A binder for this site on a GntR-family transcriptional regulator from Alphaproteobacteria faces a mixed chemical problem. Leucines and a proline offer nonpolar surface, but they lie among charged side chains and exposed backbone groups, which need polar partners or access to water. Everything said here about binding, structures and outcomes alike, comes from computational prediction rather than measurement.

Target sequence: MSLADQVSAALEKEIVLGELAPGLHLDEGSLADRFGTSRTPVREALARLAASGLVELRPRRGAAVAAIDDAAMAQRFEALAGLEGLCAYYAAERMTAEQRLALRDAHRRCRGPAESGELDRYDAADMIFHRLLMEGCRNDILIEQTIAVRRLVKPWRRLQLAGPGRIDAAWREHEAIVAAVAAGHAAEAERLTRAHVDHQGEAADKLLGEAARGGESQSMP

Starting binder, 65 residues: MSFDIDKMSDSELNKLFLKIKKKLKKDNPKAFKEFLSEFYDNAQGDPKTKKSFIKMLRKFEKYIQ

Co-folded model of the target and the binder:
């Protein structure tokens, strides 16, 4: 595991669990000292965290912990549900026969890991499934935007799979999506995919909601 | 109350998780942070997720008995 990987993983955990407060300044020098490394892997880690929306990079002020309370996380999943739903809508209309077969095969490959409950193997197979579904919409602008928003929920999306029964439920949800896509039922594919992402957000909230400080409005003066 | 966690359904395990989480957040903030940290670490690379989830819950069941 690289030094940038180690720094990124530690900070991600601390941010997701609320140990680093929203708005906290993340000084490269201080982090380099903390992790016993140079500033280069720290800078790389902060860039990765910024791409995931856990850190804000500000031109003259450096890096700060992003404000991700429960409401902000709900908004991210809401946006993702709309975007992935739209991808599935167009996939149902636009996938070639080869793409439809590949999607079905990717879903079938998730079954073994789903039955065994092996999180890493399921998540890897799941990522392939979702990539194929997104690419099936055959709209590069939509694909690009969906990938960007999917990055913003990545830690929570993975963590919710650790809840008992969630992997099995996710696999069954994918099965319904595959069937709707295969049948060319665009509105149904969209509805099922939106619901699937909504279930991800609900599961993440049950497991990790209220971990970080905040989630309530500031008091009025 | 004594629980046989190894025999719990997925639904019962999820309810137990939420019960422990809620009680720790209210009564023991240090243990709450430790509980969430254990869950986070459990989710990062353990290929036997349900078995590891049960093992984690067993560490914290004392707080609800």

Each step mutates the baseline, the best design so far. Residues belong to the binder unless marked as the target's.

## Step 1: positions 47 and 49

Q: What does P47G+T49V do to a loop and the helix after it?

A: It is predicted to stabilize the complex and becomes the baseline. V49 gives up threonine's side-chain hydrogen bond to target G117 but keeps the backbone one, and now packs against target L119 as well as A162. G47, like the proline, only skims the target. Elsewhere, K33 gains contact with target E19, while F32 loosens from target A211. Valine plausibly suits this nonpolar patch, though the two mutations share the credit.

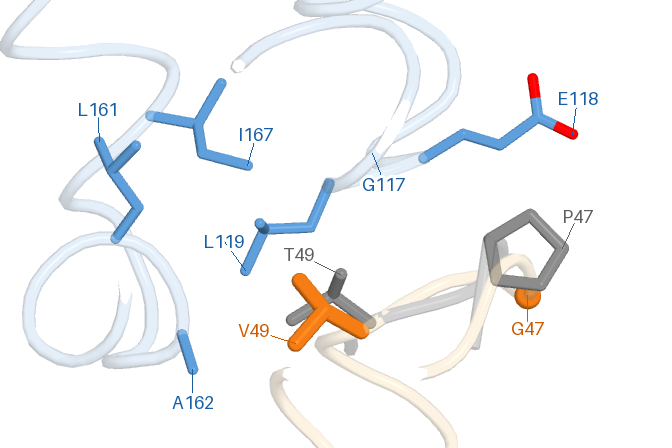
P47G+T49V near target G117, L119 and A162, with old side chains gray, new ones orange and target residues blue. Each close-up shows one of several predicted models, with close polar atoms joined by dashes; a bond that most other predictions lack is treated as absent in the text.

## Step 2: positions 17 and 33

Q: How does F17E+K33N, in helices 1 and 2, fare?

A: It ranks far lower, and no binding arrangement is reliably predicted. In the baseline, F17 lies against target L207 and K33 against target E19. Putting an acid beside a leucine is a likely cost, although both contacts are at stake.

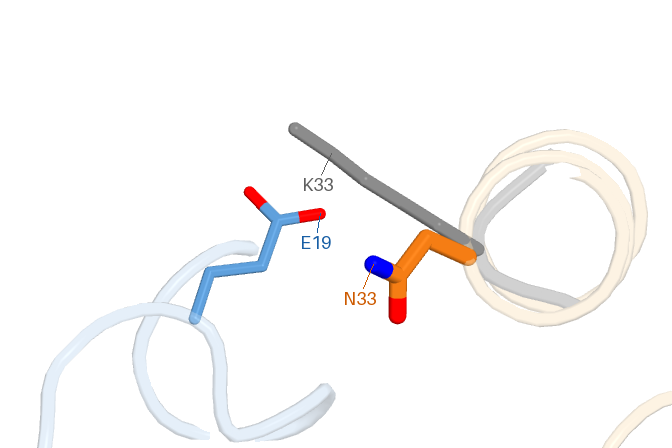
K33N beside target E19, with the variant laid onto the baseline pose.

## Step 3: positions 10 and 44

Q: What follows from D10E+Q44G?

A: The pair is expected to hurt badly. E10 still meets target P164 and G165, G44 loses glutamine's faint touch on target L159, and K33 leaves target E19. These small shifts hardly explain the drop; glycine may weaken helix 2, or position 10 may need the shorter acid.

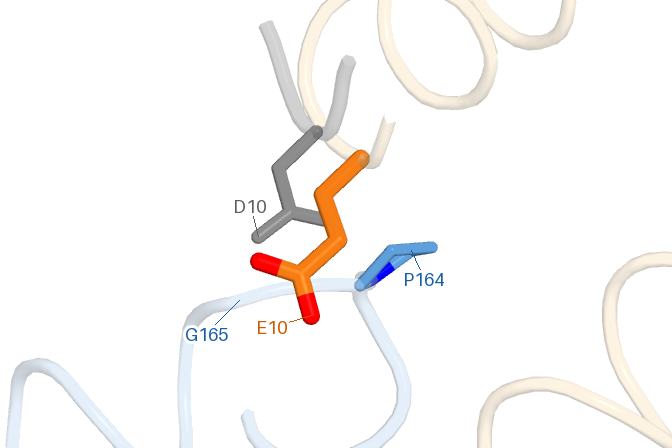
D10E beside target P164 and G165.

## Step 4: positions 21 and 53

Q: How does K21H+F53V, in helices 1 and 3, compare?

A: It ranks lower. K21 hydrogen-bonds to the backbone of target K206, L207 and G209, whereas the shorter histidine misses G209. V53 still contacts target P164. Despite new packing elsewhere, N14 and K25 also lose their hydrogen bonds to the target backbone, suggesting a looser hold by helix 1.

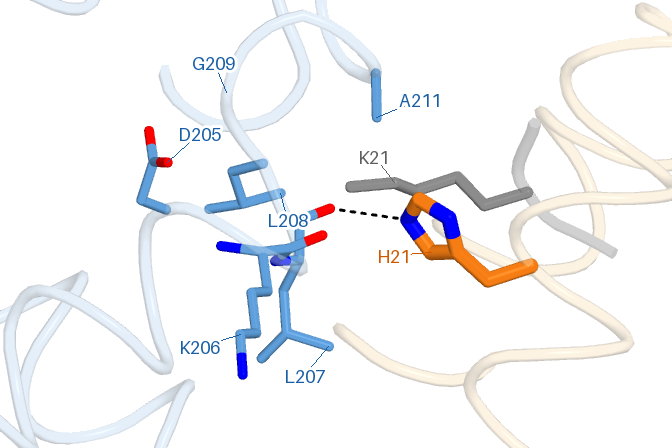
H21, from K21H, near target K206, L207 and G209.

## Step 5: positions 32 and 40

Q: What happens with F32W+Y40R, both in helix 2?

A: Strong destabilization is predicted, and the binder adopts a different pose. Y40 had hydrogen-bonded to target E12 while nestling among target K13, V16, L17 and L159; R40 instead meets target A67 and D69. W32 loses even phenylalanine's slight contact. Arginine probably cannot replace a ring in that largely nonpolar niche.

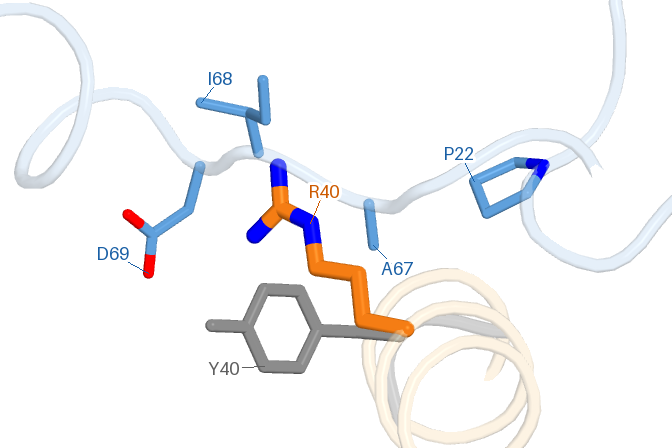
Y40R near target A67 and D69, with the old binder laid onto the new pose.

## Step 6: positions 17 and 33

Q: What about two serines, F17S+K33S?

A: They are expected to hurt severely, leaving no dependable pose. Serine can offer neither a broad nonpolar face to target L207 nor lysine's reach toward target E19. As in step 2, the two effects cannot be separated.

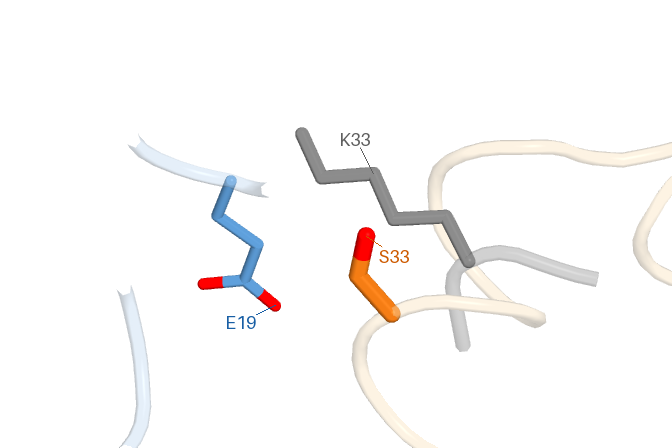
K33S with target E19.

## Step 7: positions 33 and 43

Q: Where does K33I+A43T, in helix 2, rank?

A: Lower than the baseline. I33 only grazes target L17 and E19. T43 keeps alanine's backbone hydrogen bond to target R158 and its packing on L159, and adds target L119, while N14 packs less against target P164. Both new residues are beta-branched, which may disfavor the helix.

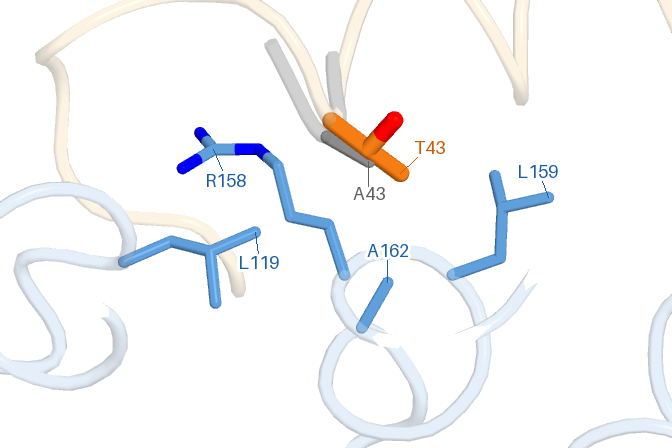
A43T among target L119, R158, L159 and A162.

## Step 8: positions 10 and 32

Q: What is the effect of D10L+F32N?

A: It is predicted to destabilize the complex greatly. L10 covers target P164 and G165 as aspartate did, and N32 loses only a marginal contact with target E210 and A211. The contacts do not account for so large a change.

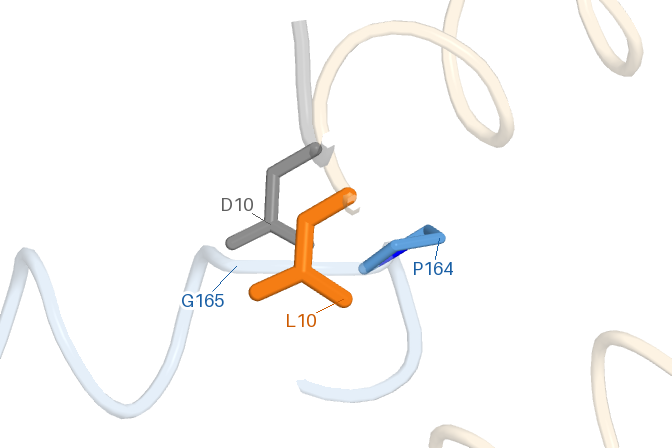
D10L next to target P164 and G165.

## Step 9: positions 10 and 41

Q: And the same leucine in D10L+D41Q?

A: This too ranks much lower. L10 keeps the same neighbors, but neutral Q41 cannot sustain aspartate's salt bridge to target K13. D46 moves close to the like-charged target D120, and L13 and K33 lose contacts. Electrostatics may contribute, though every variant lacking D10 has ranked far lower.

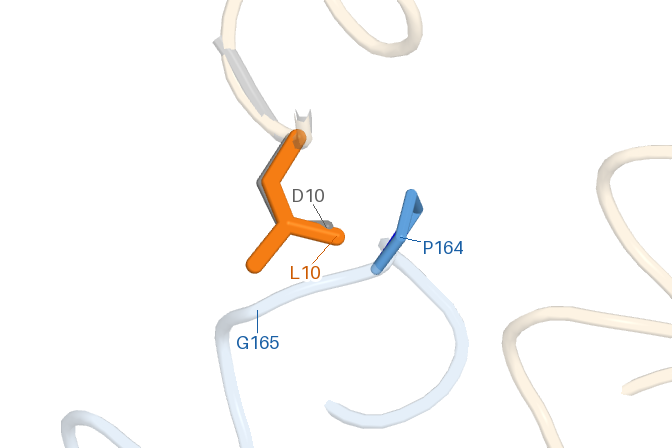
D10L in this variant, with target P164 and G165.

## Step 10: positions 17 and 36

Q: What comes of F17N+L36V?

A: A large destabilization is predicted. N17 scarcely reaches target L207, and V36 trades leucine's packing on target A211 for glancing contacts with target L17 and L208. New contacts around positions 45 to 49 do not compensate. All three polar replacements of F17 accompany steep drops, suggesting that its nonpolar bulk matters.

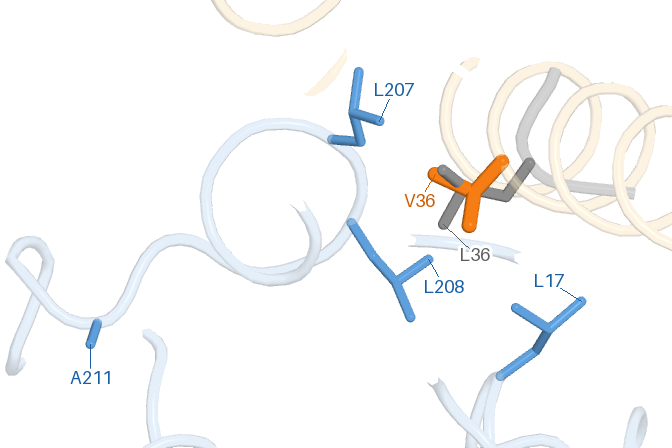
L36V near target L17, L207, L208 and A211.

## Step 11: positions 44 and 53

Q: How does the design respond to Q44E+F53W?

A: It ranks far lower, with no trustworthy pose. Tryptophan may be too large where F53 rests on target P164. Glutamate also puts negative charge where Q44 brushed target D120, R158 and L159, and the aspartate could repel it.

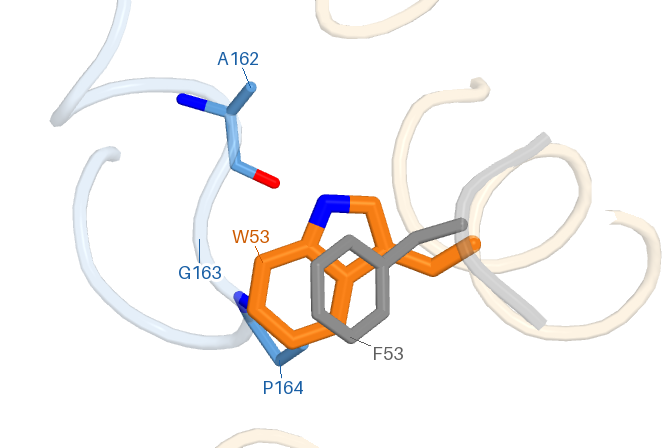
F53W by target A162, G163 and P164, with the variant laid onto the baseline pose.

## Step 12: positions 13 and 33

Q: What does L13K+K33I bring?

A: It is expected to hurt. K13 of the binder still contacts target P164, and I33 still contacts target E19, but D10 now approaches the like-charged target D168. That repulsion, or a charge replacing leucine beside the proline, could be responsible; K33I also recurs from step 7.

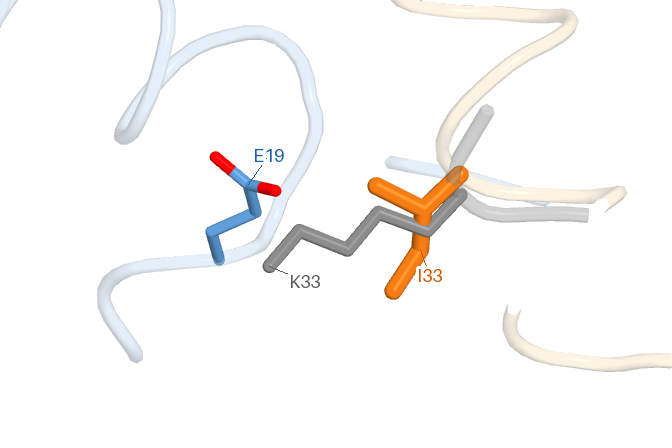
K33I beside target E19.

## Step 13: positions 25 and 44

Q: How does K25Y+Q44E turn out?

A: It is predicted to destabilize the complex sharply, and no convincing pose emerges. K25 had packed against target E210 and hydrogen-bonded to its backbone, and tyrosine lacks that flexible, positive tip. Both variants with Q44E lack a reliable pose, so the acid is also suspect.

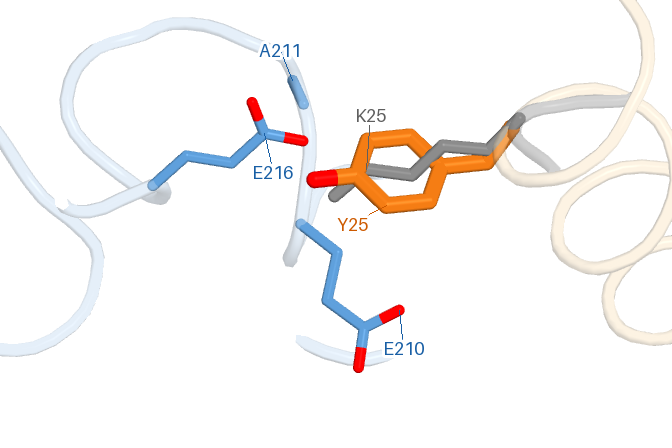
K25Y near target E210 and A211, with the variant laid onto the baseline pose.

## Step 14: positions 18 and 44

Q: What changes with L18A+Q44H?

A: The ranking is essentially unchanged, so the baseline stays. A18 loses leucine's contact with target K206, and K25 packs less against target E210, while H44 settles onto target R158 and L159. Gains and losses may cancel, or all may be minor.

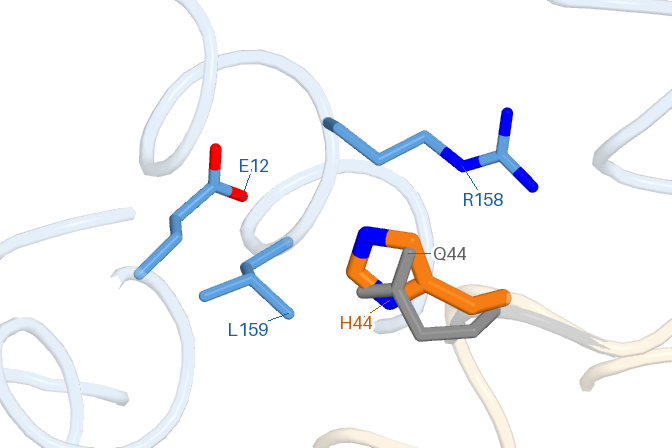
Q44H beside target R158 and L159.

## Step 15: positions 44 and 53

Q: How do the aromatic mutations Q44W+F53Y fare?

A: They rank lower. W44 leans on target R158 without packing on L159, and Y53 stays on target P164. N14 and K25 lose some packing. Bulk at 44 or the added hydroxyl at 53 may unsettle the fit, but the contacts leave this open.

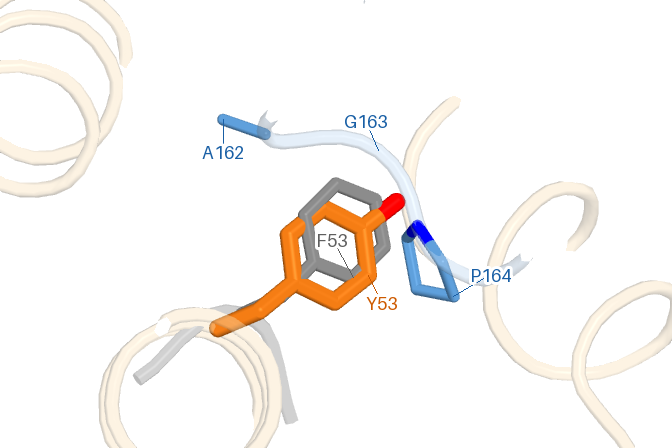
F53Y near target A162, G163 and P164.

## Step 16: positions 44 and 46

Q: What does Q44M+D46K do to helix 2 and the following loop?

A: It is expected to help and becomes the baseline. M44 packs against target R158 and L159, which glutamine only brushed, and forms a backbone hydrogen bond with R158. K46 rests on target D120, replacing an acid that lay near both target E118 and D120. N14 loses some packing on target P164. Flexible nonpolar contact and better-matched charge are both plausible benefits, and neither is isolated.

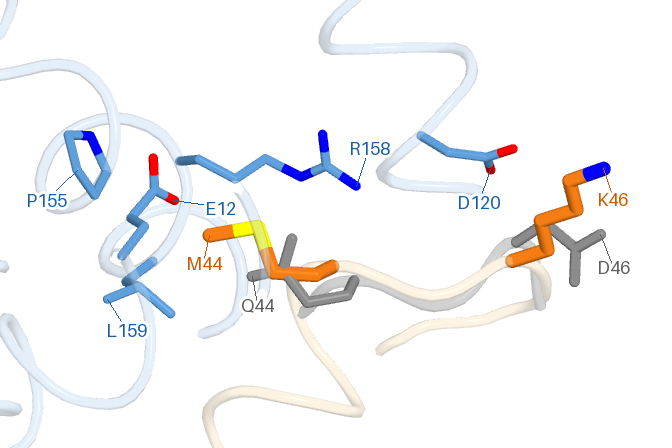
Q44M+D46K near target D120, R158 and L159.

## The resulting design

The best design carries Q44M+D46K+P47G+T49V. It ranks far higher than the start, and its interface is predicted with confidence.

Final sequence: MSFDIDKMSDSELNKLFLKIKKKLKKDNPKAFKEFLSEFYDNAMGKGKVKKSFIKMLRKFEKYIQ

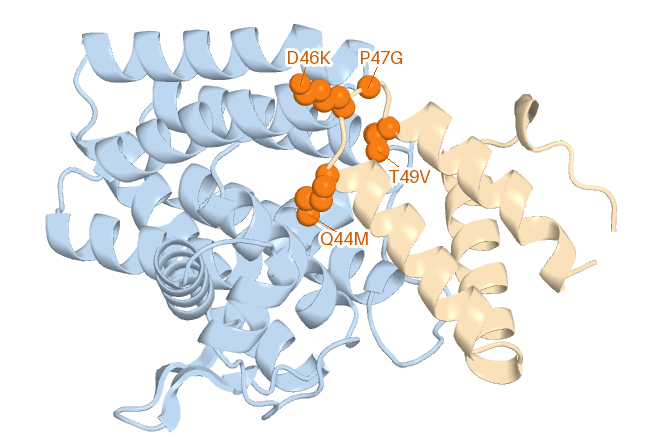
The whole final complex, with the target pale blue, the binder pale orange and side chains that differ from the start as orange spheres.

## What this target wants

Because mutations came in pairs, preferences at single positions are inferences. The predictions favor an aromatic core: F17 on target L207, F39 among target L159, A162, L207 and L208, and Y40 among target K13, V16, L17 and L159, with its hydroxyl able to reach E12. Around target P164, they favor keeping D10, nonpolar L13 and F53.

At the edges, the models favor long lysines at 21 and 25 to reach the target backbone, and an acid at 41 for target K13. Near target L119, D120, R158 and L159, they favor small A43, flexible nonpolar M44, positive K46, and G47 with nonpolar V49.

The predictions argue against polar residues at 17, arginine at 40, and acids at 44 or 46 near target D120. They also counsel caution in replacing D10, F32, K33 or F53, since every variant that did so ranked lower, even where the contacts changed little.